Biochemist: The target is MJ0789, an uncharacterized protein from Methanocaldococcus jannaschii: MKVKIDYDYENDNLLVYKEGAKSKKTLDLDDILIDFDENGDVVGIEILNASKLFNVDKYDLLKNLIKFEAVGKITKDLITLNIKLYLLRRKKEIIKESVVKGLNTIGLKEGEVVIG

The starting binder is a nanobody: QLQLVESGGGLVQAGGSLRLSCTASGSYLLMGWFRQGPGKEREFVAYITVSGGKIYYADSVKGRFTISRDNAKNTLYLQMNSLKSEDTAVYYCAAVSVEDPDKLVWGKGTRVTVSS

A model of the two together, with the target as the first chain:
Amino acid sequence: MKVKIDYDYENDNLLVYKEGAKSKKTLDLDDILIDFDENGDVVGIEILNASKLFNVDKYDLLKNLIKFEAVGKITKDLITLNIKLYLLRRKKEIIKESVVKGLNTIGLKEGEVVIG
Amino acid sequence: QLQLVESGGGLVQAGGSLRLSCTASGSYLLMGWFRQGPGKEREFVAYITVSGGKIYYADSVKGRFTISRDNAKNTLYLQMNSLKSEDTAVYYCAAVSVEDPDKLVWGKGTRVTVSS
Repeated sequence: MKVKIDYDYENDNLLVYKEGAKSKKTLDLDDILIDFDENGDVVGIEILNASKLFNVDKYDLLKNLIKFEAVGKITKDLITLNIKLYLLRRKKEIIKESVVKGLNTIGLKEGEVVIG
Repeated sequence: QLQLVESGGGLVQAGGSLRLSCTASGSYLLMGWFRQGPGKEREFVAYITVSGGKIYYADSVKGRFTISRDNAKNTLYLQMNSLKSEDTAVYYCAAVSVEDPDKLVWGKGTRVTVSS
């Protein structure tokens, strides 16, 4: 399913979401807000201070971001989120990655989740 | 290999205070406290991230418990004030190690008993 990407330059806030999906639970992982539906699937991600997390210019997020992928691994106690940004710089595709970890504080179902 | 040693548990009257300590023998990405009360499942209490310094609390302890850390001593603290009988539990320190970041490392726990 295609996702929508909305970057707020003023606040350095990157929002990625599945169009039309409903969020039931939200997990906060170190200023990354992850929305889950009633089935436990990821339907949205909001990344605060996104340029700093990925060590990229805000202009790149505004103008050059062409694709977003995130994969989460959820255990009873731990969540690991691998995020990839695909940037088009001078007609070349460049991938920026970040791995974010946090505790499964809200009892999310174990497994693997994907958005992008 | 990361090892965690808790201390500071004991018997305390309701309304009293205790401070728990957890000393880590290595590098970690995040560290926090869980607890398991009699006949209950283990539950999240509080954690702090290394990178952001962001602090998360379970709703049941907000305003009463304070997590903090001393980087020079590689030690995590949990200050527990206004203790209630329902805070009676074995308190466990947990961390994600830099060397094996896909799982939590657990301490052996320290027992806290809150009497009426």

Where does it sit?

Structural biologist: It covers a target strand carrying Lys101, Gly102 and Leu103, with Thr105, Asp77 and Leu78 nearby, and reaches an acidic patch formed by target Asp28, Asp30 and Asp31. The structures and binding effects here are all computed, not measured. Numbering is sequential along each chain, not an antibody scheme.

Biochemist: What does K103I do in the binder?

Structural biologist: Binder Lys103 only grazes target Leu78. The replacement gives a predicted gain, so this design becomes the parent sequence, the one we build on and compare against. Isoleucine makes the same marginal contact, so the contacts don't explain the improvement.

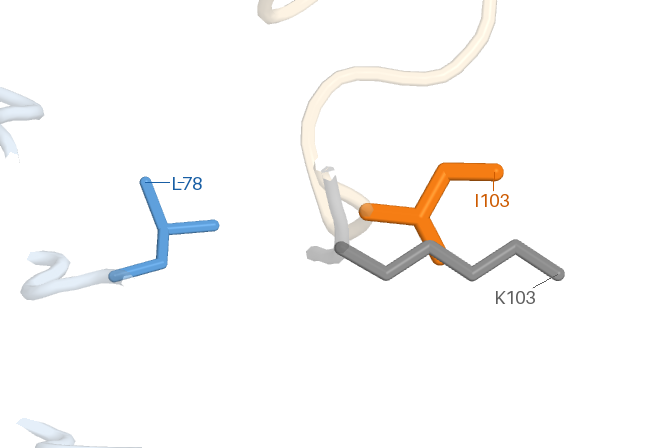
Binder replacement K103I beside target Leu78, with the old side chain gray, the new one orange and the target blue. Here and below, any dashes link polar atoms that lie close in one sampled model; the discussion ignores those that don't recur across predictions.

Biochemist: And Y56R?

Structural biologist: Binder Tyr56 rests against target Asp28 and hydrogen-bonds to the backbone of target Asp30. The predicted loss is large, and the parent sequence stays. The complex can no longer be modelled with confidence. Arginine looks suited to an acidic patch, but its charge probably cannot substitute for a rigid ring holding a hydroxyl against the backbone.

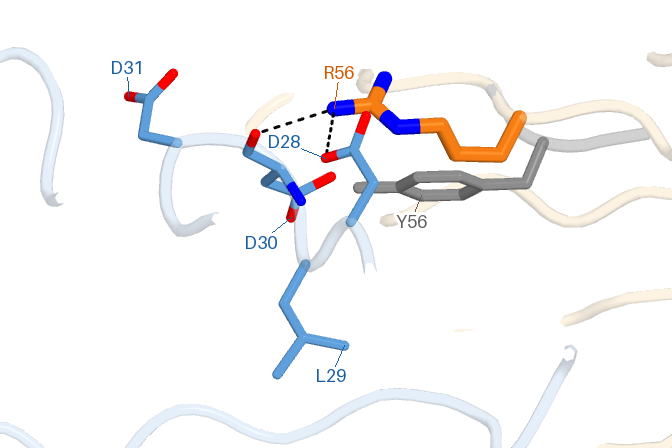
Y56R with target Asp28, Leu29, Asp30 and Asp31.

Biochemist: How about G52Y?

Structural biologist: Binder Gly52 brushes target Asp30. Predicted binding is about unchanged, so glycine stays. Tyrosine lies against target Asp30 and Asp31, and binder Lys54 gains a hydrogen bond to the Asp30 backbone. However, binder Ser51 loses its hydrogen bond to Asp30, and Lys54 its salt bridge to Asp31. These changes may simply cancel.

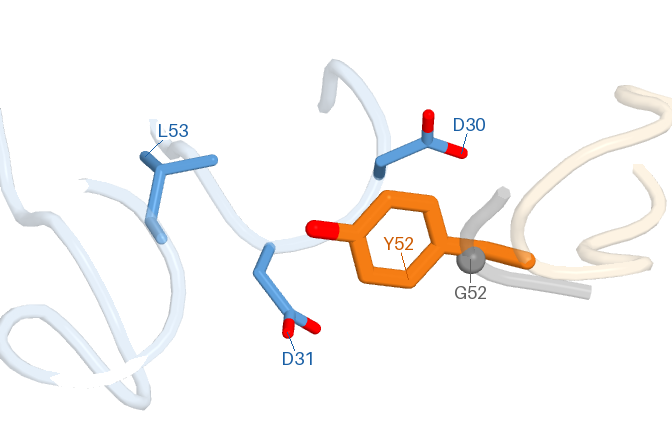
G52Y with target Asp30, Asp31 and Leu53.

Biochemist: What happens with L30H and T49N together?

Structural biologist: Binder Leu30 lies along target Lys101, Gly102 and Leu103, while binder Thr49 touches and hydrogen-bonds to target Asp30. The pair brings a large predicted loss and is dropped. There is no reliable arrangement from which to read new contacts. Histidine may spoil the nonpolar packing, or asparagine may misplace the hydrogen bond, but their effects can't be separated.

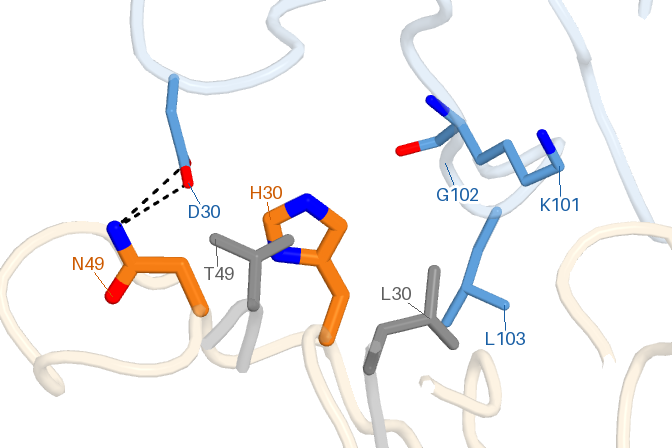
L30H and T49N with target Asp30, Lys101, Gly102 and Leu103.

Biochemist: And G52K with V96W?

Structural biologist: Both old residues make only light contact, binder Gly52 with target Asp30, and binder Val96 with target Leu78 and Lys101. This design suffers a large predicted loss, and neither replacement is kept. The binder's placement becomes uncertain. Tryptophan might be too bulky there, though the new lysine could also be responsible.

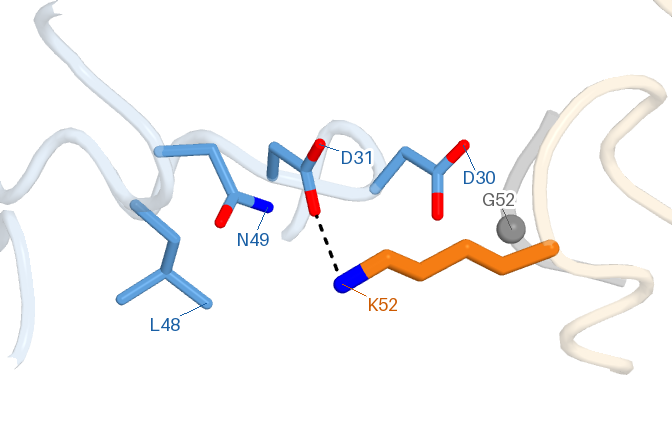
G52K with target Asp30, Asp31, Leu48 and Asn49, the old binder laid onto the new pose.

Biochemist: What about G52N?

Structural biologist: Again we start from binder Gly52 just reaching target Asp30. The result is a large predicted gain, and Asn52 joins Ile103 in the parent sequence. Asparagine settles against Asp30 and hydrogen-bonds to its side chain and backbone. A short amide seems to have the reach and geometry to donate hydrogen bonds to this acidic loop.

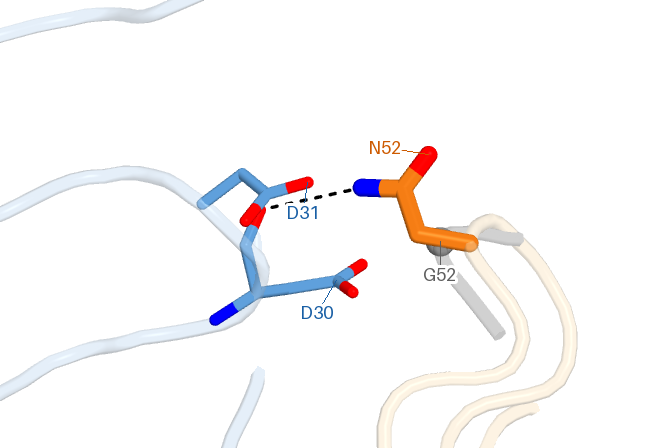
G52N with target Asp30 and Asp31.

Biochemist: Next door, what does S51Y do?

Structural biologist: Binder Ser51 hydrogen-bonds to target Asp30. Tyrosine produces a predicted loss and is not retained. It leans on target Leu53 and no longer bonds to Asp30. Perhaps so large and rigid a side chain sits awkwardly beside the loop, and the new packing doesn't compensate.

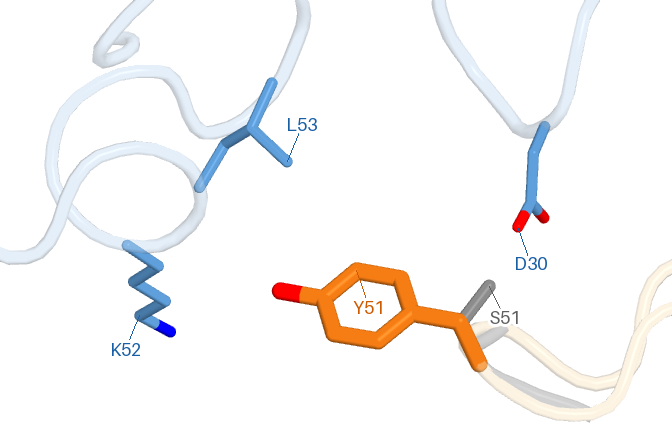
S51Y with target Asp30, Lys52 and Leu53.

Biochemist: And S51H?

Structural biologist: The same serine hydrogen bond to target Asp30 is at stake. The prediction is essentially level, so serine remains. Histidine only skims target Asp30 and Leu53. That suggests the serine's bond is dispensable, and that losing it doesn't by itself explain the tyrosine result.

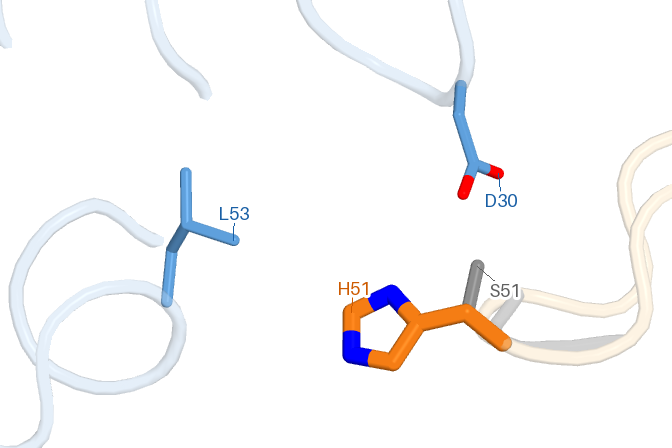
S51H with target Asp30 and Leu53.

Biochemist: How does N52G with I55K fare?

Structural biologist: Binder Asn52 bonds to the side chain and backbone of target Asp30, whereas binder Ile55 has no consistent target contact. A large predicted loss follows, leaving the parent sequence as it is. Neither new residue holds a contact with the target. Binder Lys54 trades target Asp31 for packing against Asp28 and a bond to the Asp30 backbone, and binder Tyr56 loses a hydrogen bond to Asp28. Given what G52N does alone, its reversal probably explains much of this, although I55K may contribute.

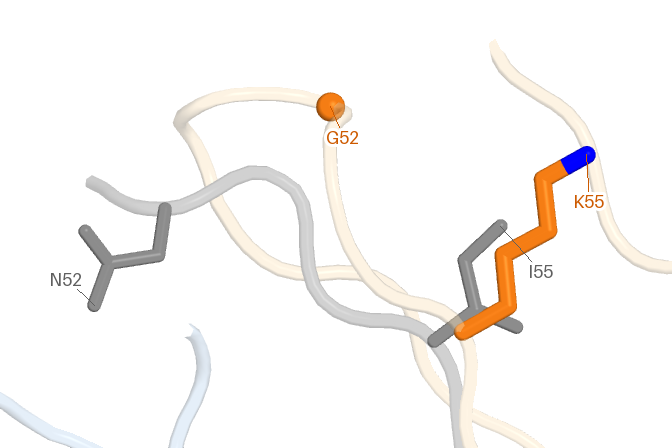
N52G and I55K, the old binder laid onto the new pose, with no target residue close enough to draw.

Biochemist: What about D102Y?

Structural biologist: Binder Asp102 forms a salt bridge with target Lys101. Replacing it gives a predicted loss, so aspartate stays. Tyrosine makes only glancing contact with target Leu78 and Lys101. The missing charge pair is the likely cost, even though binder Asn52 picks up a hydrogen bond to target Asp31.

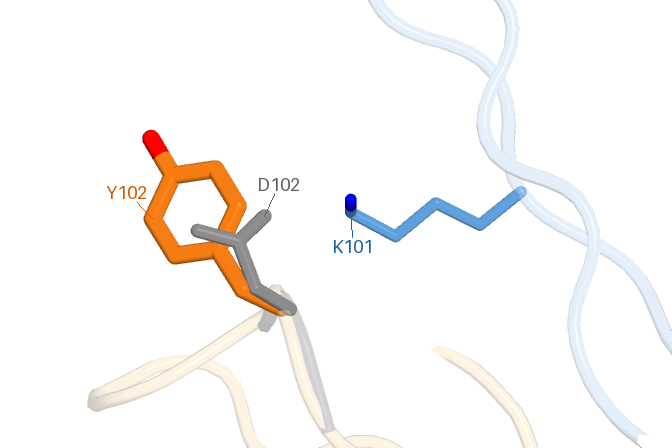
D102Y with target Lys101.

Biochemist: And N52H combined with K54R?

Structural biologist: Binder Asn52 has its hydrogen bonds to target Asp30. Binder Lys54 forms salt bridges with target Asp28 and Asp31 and lies against Asp30 and Asp31. The combination is set aside with a predicted loss. Histidine still bonds to the Asp30 side chain, but not its backbone. Arginine preserves the salt bridges but leaves Asp30, and binder Glu41 gains a salt bridge to target Lys76. The lost backbone bond may matter, but neither replacement is isolated.

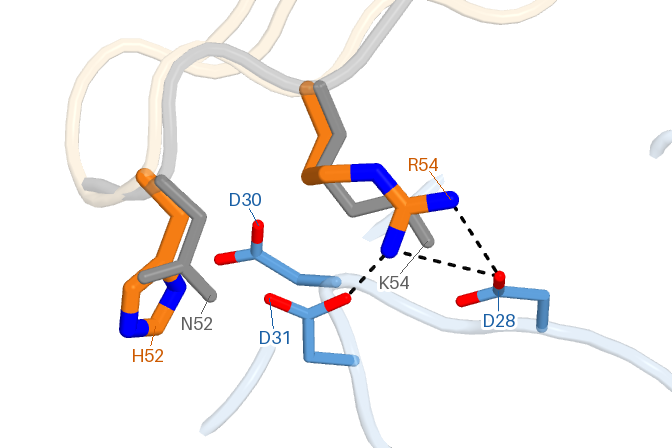
N52H and K54R with target Asp28, Asp30 and Asp31.

Biochemist: What does D102W give?

Structural biologist: This again replaces the aspartate paired with target Lys101. It comes out as a predicted loss and is discarded. Tryptophan rests on target Thr80, binder Val96 closes against target Lys101, and binder Leu104 loses contact with target Asp77. Both aromatic replacements suggest that a ring is a poor exchange for the negative charge here.

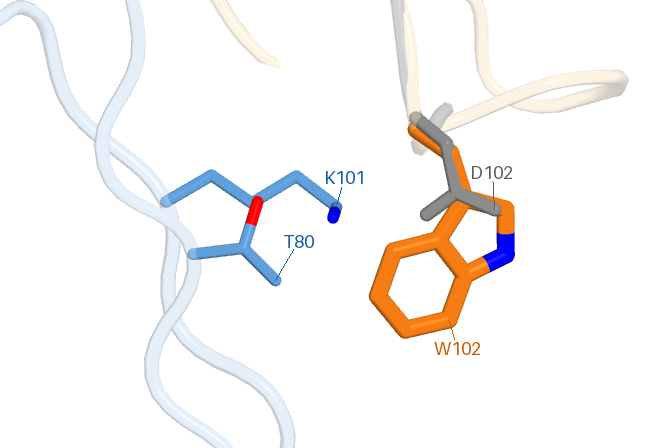
D102W with target Thr80 and Lys101.

Biochemist: How about Y47G?

Structural biologist: Binder Tyr47 covers target Gly102, Leu103 and Thr105, and hydrogen-bonds to the Leu103 backbone. With glycine the predicted loss is large, so tyrosine is kept. No dependable model of the complex emerges. Removing the side chain presumably leaves a gap against the strand and takes away a polar anchor at the same time.

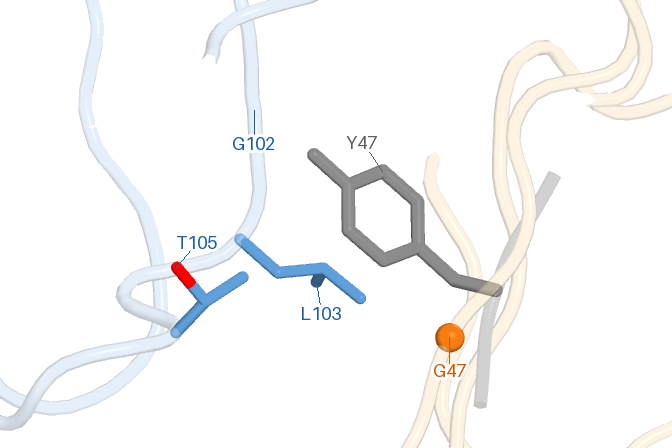
Y47G with target Gly102, Leu103 and Thr105.

Biochemist: And P101E?

Structural biologist: Binder Pro101 sits against target Lys101 and hydrogen-bonds to it through its own backbone. Glutamate leads to a predicted loss, and proline stays. Those contacts survive, but no salt bridge appears. Meanwhile binder Leu30 loses contact with target Lys101, and binder Tyr56 its hydrogen bond to target Asp28. Proline's rigidity may help hold the binder loop in shape.

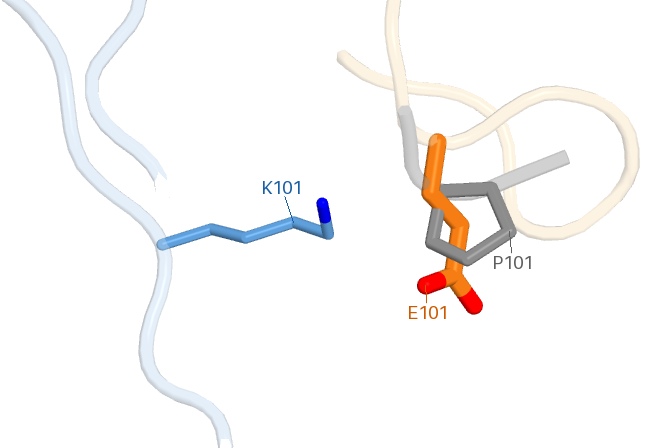
P101E with target Lys101.

Biochemist: What happens with S51R and V96L?

Structural biologist: Binder Ser51 hydrogen-bonds to target Asp30, and in this parent sequence binder Val96 rests against target Leu78. Together they yield a predicted gain, and both are carried forward. Arginine forms a salt bridge with Asp30, bonds to its backbone and lies against target Leu53. Leucine spans target Leu78 and Lys101. Binder Asn52 gains a bond to target Asp31, while binder Leu29 and Leu30 lose contact with Lys101. Complementary charge and fuller packing could each help, but neither can be credited alone.

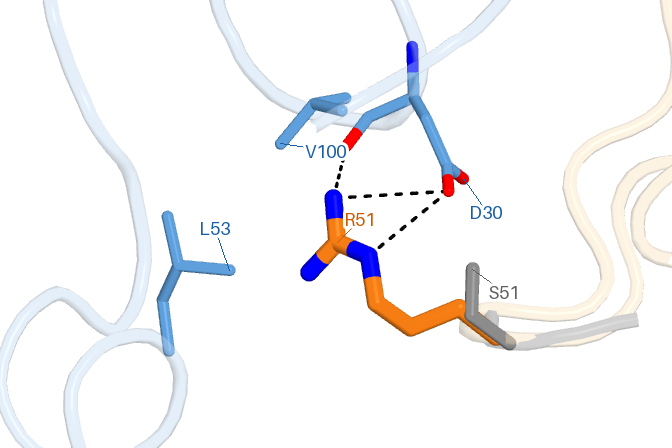
S51R with target Asp30, Leu53 and Val100.

Biochemist: And K54N?

Structural biologist: Binder Lys54 forms salt bridges with target Asp28 and Asp31 and leans on Asp31. There is a slight predicted gain, so the replacement is kept. Asparagine hydrogen-bonds to target Asp30 and Asp31 instead. Binder Arg51 leaves target Leu53, and binder Asn52 loses its bond to the Asp30 side chain. Hydrogen bonds from a short side chain may serve as well as salt bridges from a flexible one, but the margin is small.

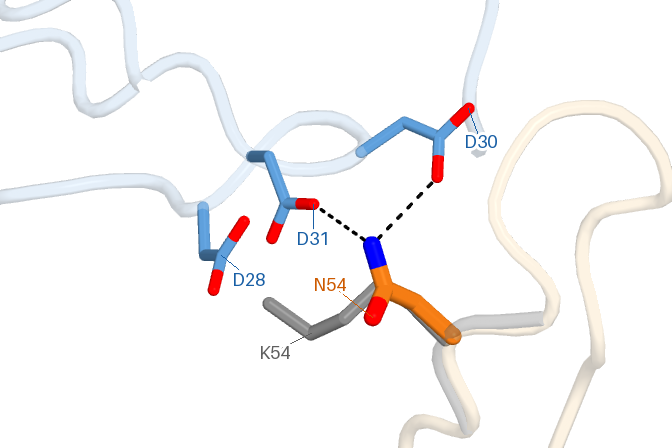
K54N with target Asp28, Asp30 and Asp31.

Biochemist: Which design comes out best overall?

Structural biologist: The one carrying S51R, G52N, K54N, V96L and K103I. It shows a large predicted gain over the start, with a confidently modelled interface.

Its sequence is: QLQLVESGGGLVQAGGSLRLSCTASGSYLLMGWFRQGPGKEREFVAYITVRNGNIYYADSVKGRFTISRDNAKNTLYLQMNSLKSEDTAVYYCAALSVEDPDILVWGKGTRVTVSS

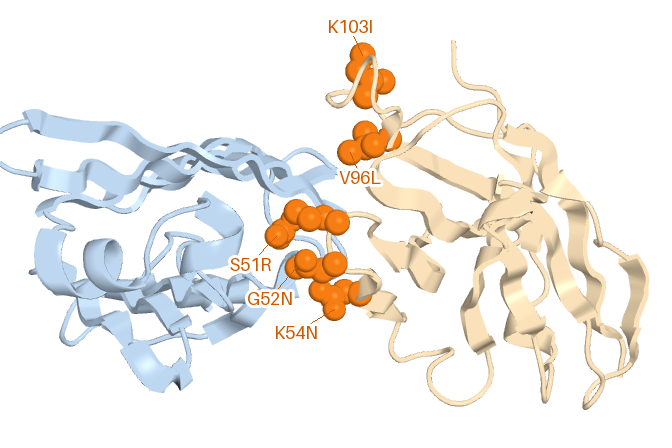
The whole final complex, with the target pale blue, the binder pale orange and the side chains that differ from the start as orange spheres.

Biochemist: So what does this target want from a binder?

Structural biologist: At the target's acidic patch, the predictions favor well-placed hydrogen-bond donors, especially those reaching the Asp30 backbone. Binder Asn52 has the clearest support, alongside Tyr56. Binder Thr49 also bonds to Asp30, and asparagine is slightly preferred to lysine at binder position 54. Arg51 is favored in combination with Leu96.

Along the strand, they favor aromatic and aliphatic cover. Binder Tyr47 supplies packing and a backbone hydrogen bond, with binder Leu30, Phe34, Phe44 and Leu104 gathered around target Leu103. Facing target Lys101, the binder does best with a rigid Pro101 and an acidic Asp102. Binder Arg42 and Trp106 meet target Asp77, though neither is varied, and binder Ile103 is favored for no evident reason.

The predictions argue against stripping binder Tyr47, putting tyrosine at 51 or aromatics at 102, and against the pairs L30H with T49N, G52K with V96W, and N52H with K54R. Nor is opposite charge enough on its own: Y56R and P101E both offer it, and both bring predicted losses.